# Mutational analysis of an antibody Fv designed against a VRR-NUC domain-containing protein

The target was a VRR-NUC domain-containing protein, represented by this sequence: MTALQILSEMERQDRIRKAPSMPPNYIIATKFKDSSANELTKSIIKFIQLNGGQAERINTMGRVVDKRKKFKDVLGFTRTIGSVEWQKGTGTKGSADISATIKGRSVKIEVKFGKDVQSEAQRQYQESVERSGGIYYIAKDFESFYRWYNEQFS

The starting Fv, numbered sequentially along each chain, was: VH: QVQLVQSGAEVKKPGASVKVSCKGSGYNFTDYDIHWVRQAPGQRLEWIGEIRTKRRIPYYNQKFKGRVTLTVDISASTAYMELSSLRSEDTAVYYCARSESEDLLYGGLDVWGQGTLVTVSS VL: DVVMTQSPLSLPVTPGEPASISCRSSQSLRDFLGIYSLNWYLQKPGQSPQLLIYGVSNRFSGVPDRFSGSGSGTDFTLKISRVEAEDVGVYYCMQYLNFKATFGQGTKVEIK

Folding the sequences together gives this model.
């Protein structure tokens, strides 16, 4: 199993626990990806949440938020509910992409996809987080985050 | 028919580097990841690291971080391990081995190369 | 790091008799899914290691059914129901929890 497949199965098991009347073989695992900064961010947040942590995006520039949800019914048919909305950015300039609380620790995670380098504002933000006793991590792919998480919090 | 064929034995002096190749044949190279494992004389097997062949992303045992580099050439179906700043303690047989990328074998190393003896001596 | 400890380190056997090899980890090998990535290898004299058992108890393709694996938590066992001459060599357990591999010391099985 890849790290992303482990995440998919963790999510499927969580949905099974939350739907005890549904036969488990009808609950299809969500496929998680790290093929973009957005997909990597989603996967990291979900992993932290499934492990009992708190995690959310830090929005600095506002964005379209897709609140539409897709699920497969018992016949395997994909259905969509919800809407696409605009959400204003509220983050501090140079802040990380993810703010989390994991096992009582403040954690800030910067998502760096491709050749992205840390800006001066981001470096200053990192120093502020670390001076305050928080943890700052730069994630480039999901498996690297998964390995770091286990080293940090196991 | 599935096999991993490694480059030949090497004799090196302390401080040098060595690069071992591992060519896969008889299978789809990117369906499997490549691990590197060494065995010093009379010692246990020691995991060096692995490389996710499709994405070319390496992961290292902390003991070797900073001295080891894992790479792949997908078009040649070949993985490489380079170990720098060699010491006498690095004398060992170095193996490559594959694991299924979707890992139905729980990280099982189902095919191993024949091994490459690296001797580090003055 | 997870330390793997095998016992015995040397196991002389009479052909046709059973053999049992223990592998113990310094911490639980149970992952987030309740799965144990604990594998067994045989290194025959002068050869590369070969996979015998994966995921505690699953025989790899072509491995005779005289080989069986069991265990959970920190304690794992490889059993050979009837040792044959071709079974001599060094047996290693390997764990792969959180994609970090470590091996036991090896157990040398040899004919008395």
């Amino acid at each position: 199993m890849t790290a992303l497949q482990i995440l998919s199965e963790m999510e499927r098991q969580d949905r099974i626990r939350k739907a005890p009347s549904m036969p488990p073989n009808y609950i299809i695992a969500t496929k998680f990806k790290d093929s973009s900064a957005n997909e990597l961010t989603k996967s990291i947040i979900k992993f932290i949440q499934l492990n009992g942590g708190q995690a959310e995006r830090i929005n600095t520039m506002g964005r379209v938020v897709d609140k539409r949800k897709k699920f497969k019914d018992v016949l395997g048919f994909t259905r969509t509910i919800g809407s696409v909305e605009w959400q204003k950015g509220t983050g501090t300039k140079g802040s990380a992409d993810i703010s989390a609380t994991i096992k009582g620790r403040s954690v800030k995670i910067e998502v760096k996809f491709g050749k992205d380098v840390q800006s001066e504002a981001q470096r200053q933000y990192q120093e502020s987080v670390e001076r305050s006793g928080g943890i700052y991590y730069i994630a480039k792919d999901f498996e690297s985050f998964y390995r770091w998480y286990n080293e940090q919090f196991s | 028919q599935v096999q991993l064929v490694q480059s030949g034995a090497e004799v090196k002096k302390p401080g040098a580097s060595v690069k071992v190749s591992c060519k896969g044949s008889g299978y789809n190279f990117t369906d499997y990841d490549i691990h590197w494992v060494r065995q010093a004389p009379g010692q246990r097997l020691e995991w060096i690291g692995e490389i996710r062949t499709k994405r070319r992303i390496p992961y290292y045992n902390q003991k070797f971080k900073g001295r080891v580099t894992l790479t792949v050439d997908i078009s040649a179906s070949t993985a490489y391990m380079e170990l720098s700043s060699l010491r006498s303690e690095d004398t060992a047989v170095y193996y490559c081995a594959r694991s299924e990328s979707e890992d139905l074998l729980y990280g099982g190393l189902d095919v191993w190369g024949q091994g490459t003896l690296v001797t580090v001596s003055s | 790091d997870v330390v793997m400890t095998q016992s015995p380190l040397s196991l002389p056997v009479t052909p046709g008799e059973p053999a049992s090899i223990s592998c113990r980890s310094s911490q639980s090998l149970r992952d987030f899914l309740g799965i144990y990535s604990l594998n067994w290898y045989l290194q025959k004299p002068g050869q590369s290691p070969q996979l015998l058992i994966y995921g505690v108890s699953n025989r790899f393709s072509g491995v005779p059914d005289r080989f069986s694996g069991s265990g959970s938590g920190t304690d794992f066992t490889l059993k050979i129901s009837r040792v044959e001459a071709e079974d001599v060599g060094v047996y290693y357990c390997m764990q792969y929890l959180n994609f970090k591999a470590t091996f036991g010391q090896g157990t040398k099985v040899e004919i008395k």

All structures and binding effects described here came from computation rather than experiment.

## 1. Light-chain F32Q

The first mutation placed glutamine at light-chain F32 in CDR-L1, whose ring lay against target M10, F47, N51, Y146 and N150. Following F32Q, the Fv was predicted to bind more strongly, and this variant became the parent sequence. The glutamine gave up target F47 and N51, stayed against M10 and Y146, and formed hydrogen bonds with Y146 and N150. An amide probably suited this partly polar patch because it could pair with groups that a phenyl ring merely covered.

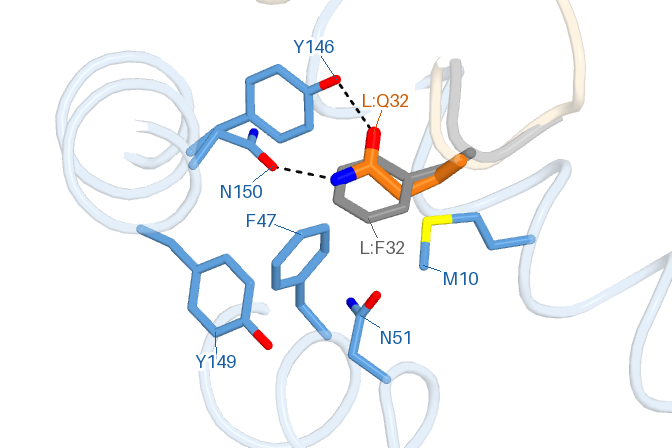
Light-chain F32Q, with the old side chain in gray, the new one in orange, and target M10, F47, N51, Y146, Y149 and N150 in blue. Each close-up shows one of several predicted models, with close polar atoms joined by dashes; the text goes by what most predictions agree on, which may be fewer bonds.

## 2. Heavy-chain R55K

Heavy-chain R55 in CDR-H2, which formed a salt bridge with target D34, was changed to lysine. The R55K form was predicted to grip the target about as tightly as the parent sequence and was not retained. Lysine made the same bridge, suggesting that either positive group could serve.

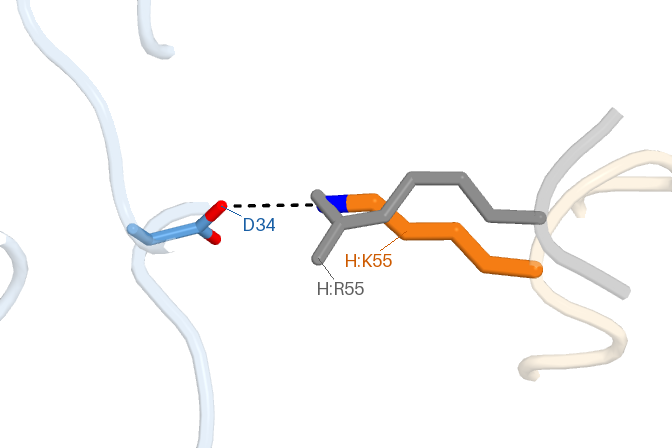
Heavy-chain R55K with target D34.

## 3. Light-chain L33F

Light-chain L33 in CDR-L1, nestled among target M1, I6, E9 and M10, was replaced by phenylalanine. When L33F was introduced into the parent sequence, predicted binding was greatly weakened, so leucine stayed. The variant could not be placed reliably on the target. The larger, rigid ring may not have fitted the space that leucine occupied.

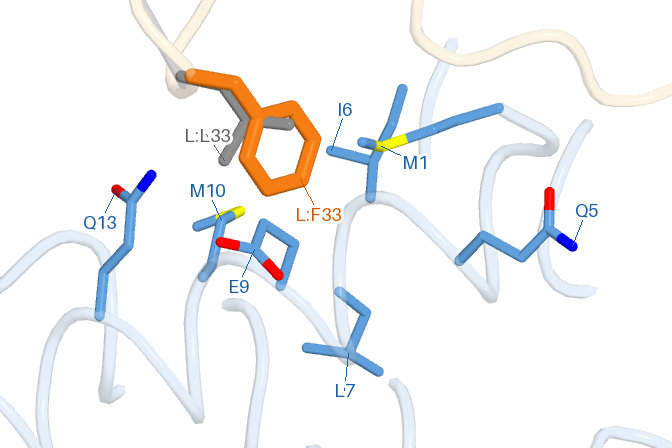
Light-chain L33F overlaid on the earlier design's pose, with target residues including M1, I6, E9 and M10.

## 4. Light-chain N98H

Histidine was substituted for light-chain N98 in CDR-L3, which hydrogen-bonded to target Y146 and N150 and rested against the latter. With N98H, computed binding went down sharply, and the mutation was discarded. No dependable binding geometry emerged. Although histidine is also polar, its ring probably could not reproduce the hydrogen bonds of the compact amide.

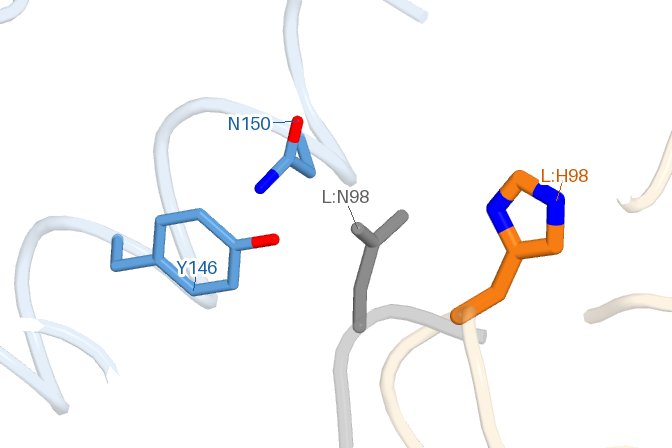
Light-chain N98H overlaid on the earlier design's pose, with target Y146 and N150.

## 5. Light-chain L33D

This variant put aspartate at light-chain L33, the leucine contacting target M1, I6, E9 and M10. The predicted affinity of L33D was severely compromised, and the parent sequence stood. Its bound arrangement was uncertain, but a carboxylate would plausibly be costly to bury among hydrophobic side chains and beside the acidic target E9.

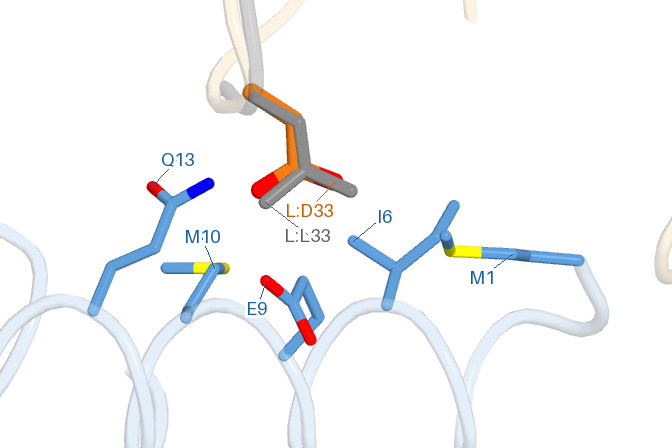
Light-chain L33D superimposed on the earlier design's pose, with target M1, I6, E9, M10 and Q13.

## 6. Light-chain F99S

Light-chain F99 in CDR-L3 was mutated to serine. The phenylalanine had touched target T2, A3, I6, E143, Y146 and R147, with a backbone hydrogen bond to R147. Following F99S, the Fv was expected to bind far more weakly, and the variant was set aside. Its position on the target was unresolved. A small polar residue presumably could not replace a ring that spanned the target's N-terminal segment and C-terminal helix.

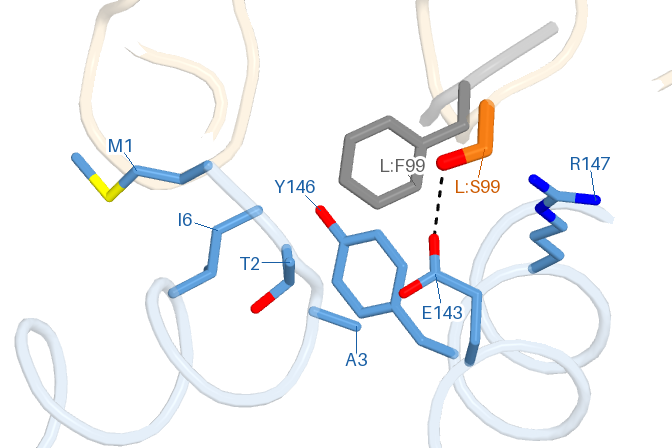
Light-chain F99S with target M1, T2, A3, I6, E143, Y146 and R147.

## 7. Light-chain F99L

Leucine was next tried at light-chain F99, between those same two target segments. The F99L form gripped the target less tightly in the prediction and was not kept. Leucine preserved the contacts with target Y146 and R147, including the backbone hydrogen bond, but lost T2, A3, I6 and E143.

Elsewhere, heavy-chain Y59 moved its hydrogen bond from target D141 to S144, while heavy-chain R52 and L104 gained contacts with target E143 and M1, respectively. Light-chain L33 lost target M1, and light-chain N98 lost its hydrogen bond to target Y146. Hydrophobicity without the ring's reach appeared to be insufficient.

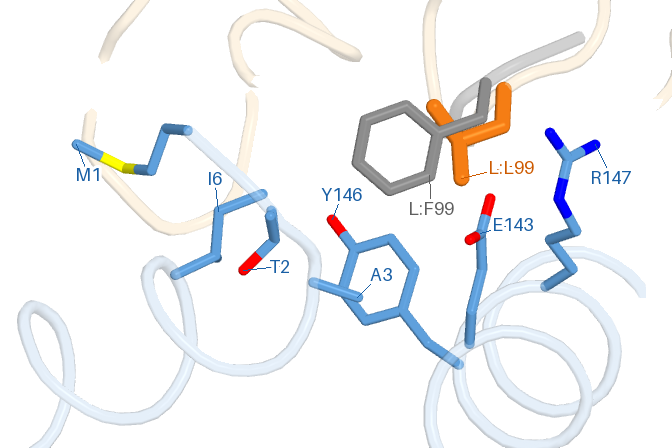
Light-chain F99L with target M1, T2, A3, I6, E143, Y146 and R147.

## 8. Heavy-chain E102D

Heavy-chain E102 in CDR-H3, which shared a backbone hydrogen bond with target M1 and also hydrogen-bonded to target Q5, was shortened to aspartate. When E102D was introduced, modelled binding was essentially unchanged, and glutamate was retained. The backbone bond survived while the bond to Q5 disappeared, implying that the latter contributed little.

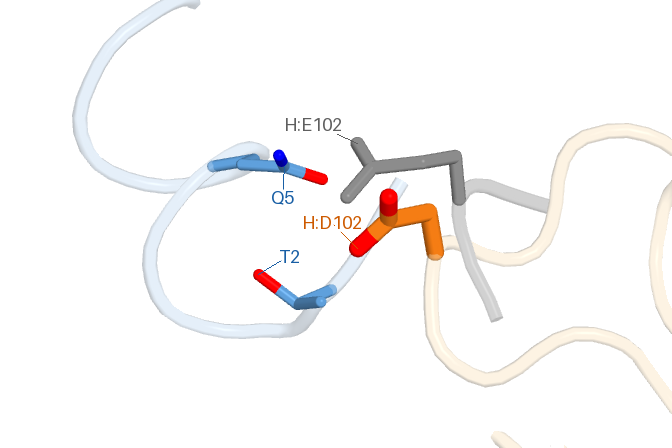
Heavy-chain E102D with target T2 and Q5.

## 9. Heavy-chain Y59W

Tryptophan replaced heavy-chain Y59 in CDR-H2, which hydrogen-bonded to target D141 and lay along E143, S144 and R147. Predicted binding went down with Y59W, so tyrosine stayed. Of these partners, tryptophan kept only R147. Light-chain L33 also lost target M1, and light-chain N98 lost its hydrogen bond to target Y146. The bulkier indole, lacking a hydroxyl, probably matched this surface less well.

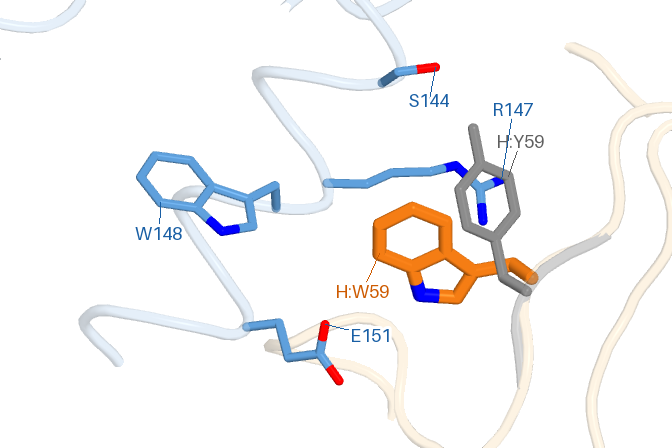
Heavy-chain Y59W, with the old binder overlaid on the new pose beside target S144, R147, W148 and E151.

## 10. Light-chain F99D

Light-chain F99, whose neighbours included target A3, I6, E143 and Y146, was changed to aspartate. The computed affinity of F99D was greatly reduced, and the variant was rejected. No trustworthy complex was obtained. As with serine, loss of the broad nonpolar surface was a likely cause, perhaps compounded by negative charge near target E143.

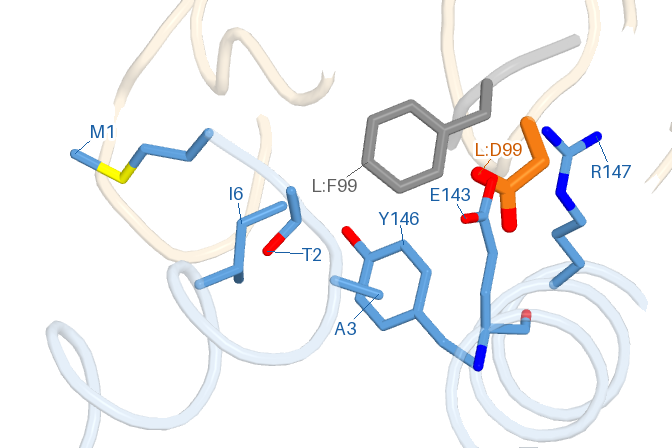
Light-chain F99D overlaid on the earlier design's pose, with target residues including A3, I6, E143, Y146 and R147.

## 11. Light-chain K100R

Light-chain K100 in CDR-L3, salt-bridged to target E151, was exchanged for arginine. Following K100R, the Fv was predicted to bind about as strongly as before, and the parent sequence kept lysine. Arginine maintained the bridge, and its larger charged group apparently added nothing.

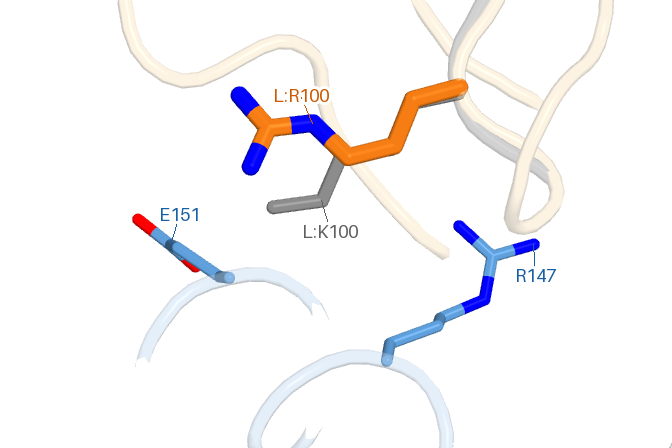
Light-chain K100R with target R147 and E151.

## 12. Heavy-chain D103I

Heavy-chain D103 in CDR-H3, which only grazed target M1, was mutated to isoleucine. The D103I form was expected to hold the target less tightly and was dropped. Isoleucine made similarly marginal contact, while light-chain F99 gained a contact with target M1. These contacts did not explain the decline.

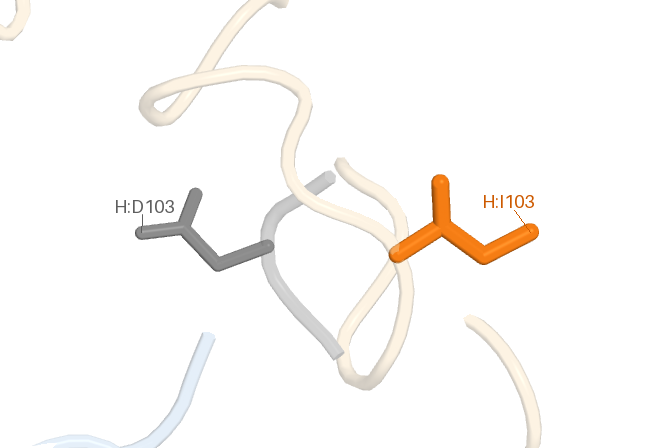
Heavy-chain D103I, with the old binder overlaid on the new pose and no target residue near enough to draw.

## 13. Heavy-chain E50V

Valine replaced heavy-chain E50 in CDR-H2, which formed a salt bridge with target R147 but also sat near the like-charged target E143. When E50V entered the parent sequence, predicted binding was severely weakened, and glutamate was kept. The variant had no well-defined placement on the target. Losing the partner for R147 probably outweighed any relief of repulsion.

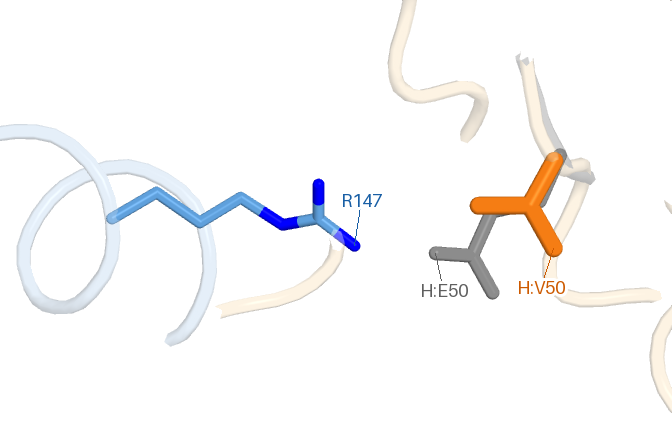
Heavy-chain E50V superimposed on the earlier design's pose, with target R147.

## 14. Light-chain Y36I

Light-chain Y36 in CDR-L1, which had no persistent contact with the target, was changed to isoleucine. With Y36I, predicted binding went up, and the mutation joined light-chain F32Q in the parent sequence. Isoleucine likewise made no consistent contact, and the salt bridge from light-chain K100 to target E151 was lost. The contacts therefore did not account for the gain, although an indirect effect on loop shape was possible.

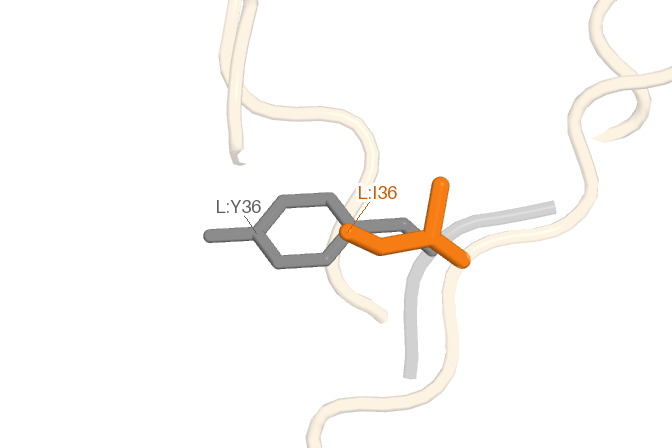
Light-chain Y36I, with no target residue close enough to be shown.

## 15. Light-chain L33F

Phenylalanine was tried at light-chain L33 in the new parent sequence, where leucine still touched target M1, I6, E9 and M10. The modelled affinity of L33F was again severely compromised, and the mutation was not adopted. Once more no reliable pose emerged, suggesting that the nearby light-chain Y36I had not made room for a ring.

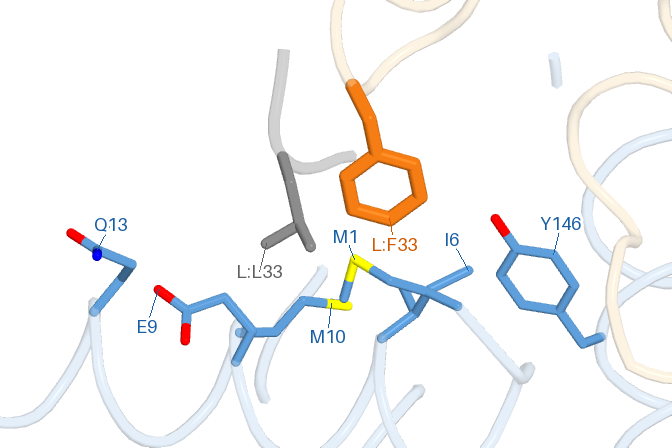
Light-chain L33F with target M1, I6, E9, M10, Q13 and Y146.

## 16. Heavy-chain E50Q

Heavy-chain E50, still salt-bridged to target R147, was converted to glutamine. Following E50Q, the Fv was predicted to bind more weakly, so the parent sequence stood. Glutamine held R147 through a hydrogen bond, and the Fv shifted. Heavy-chain R55 switched from target D34 to D141, heavy-chain E102 and L104 met target T2, and heavy-chain Y59 lost its hydrogen bond to target D141 and its contact with E143. The milder penalty than with valine suggested that a neutral hydrogen bond partly replaced the charge pair.

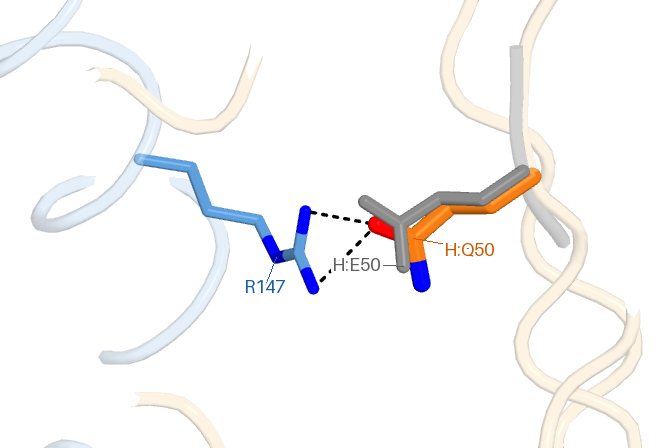
Heavy-chain E50Q, with the old binder overlaid on the new pose beside target R147.

## 17. Heavy-chain Y59D

Aspartate was placed at heavy-chain Y59, which hydrogen-bonded to target D141 and covered E143, S144 and R147. The Y59D form was predicted to grip far less tightly and was discarded. Aspartate only brushed target R147, and the pose moved. Heavy-chain R52 gained a salt bridge to target D141 and packing against E143, while heavy-chain D33 approached the like charge of target E143. Heavy-chain R55 lost target D34, and target Y146 lost its packing with light-chain Q32 and its hydrogen bond with light-chain N98. A short acid probably both removed useful ring surface and repelled this acidic patch.

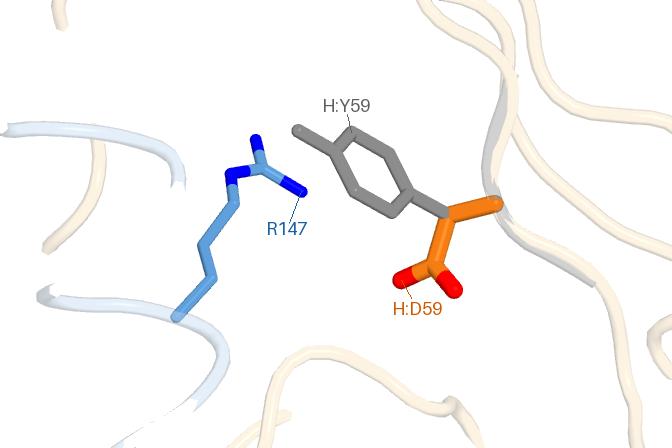
Heavy-chain Y59D, with the old binder superimposed on the new pose beside target R147.

## The resulting design and the target's preferences

The best design combined light-chain F32Q and Y36I. It was predicted to bind far better than the starting Fv, with moderate confidence in the modelled interface.

Its sequence was: VH: QVQLVQSGAEVKKPGASVKVSCKGSGYNFTDYDIHWVRQAPGQRLEWIGEIRTKRRIPYYNQKFKGRVTLTVDISASTAYMELSSLRSEDTAVYYCARSESEDLLYGGLDVWGQGTLVTVSS VL: DVVMTQSPLSLPVTPGEPASISCRSSQSLRDQLGIISLNWYLQKPGQSPQLLIYGVSNRFSGVPDRFSGSGSGTDFTLKISRVEAEDVGVYYCMQYLNFKATFGQGTKVEIK

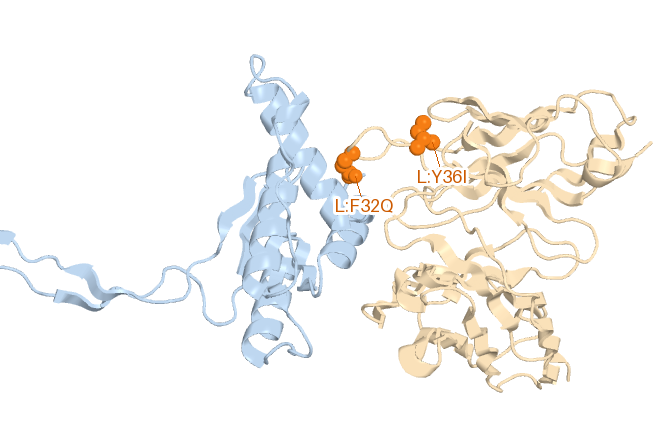
The whole final complex, with the target in pale blue, the binder in pale orange and the side chains changed by light-chain F32Q and Y36I as orange spheres.

In the light chain, the predictions favored amides at positions 32 and 98 to hydrogen-bond with target Y146 and N150. They also favored leucine at 33 against the target's N-terminal helix, and phenylalanine at 99 to span both terminal segments. Isoleucine was preferred to tyrosine at light-chain 36, for no reason evident in the contacts.

In the heavy chain, they favored glutamate at 50 opposite target R147, and tyrosine at 59 to reach target D141 and cover the adjoining helix. Heavy-chain R52 paired with target E143 but was never varied. Charge-preserving exchanges were tolerated without benefit at heavy-chain 55 and 102 and at light-chain 100.

The changes to avoid, according to the predictions, were neutralizing heavy-chain E50, replacing heavy-chain Y59 with a larger ring or an acid, and putting isoleucine at heavy-chain 103. In the light chain, they were a ring or an acid at 33, histidine at 98, and a smaller side chain at 99, especially a polar one.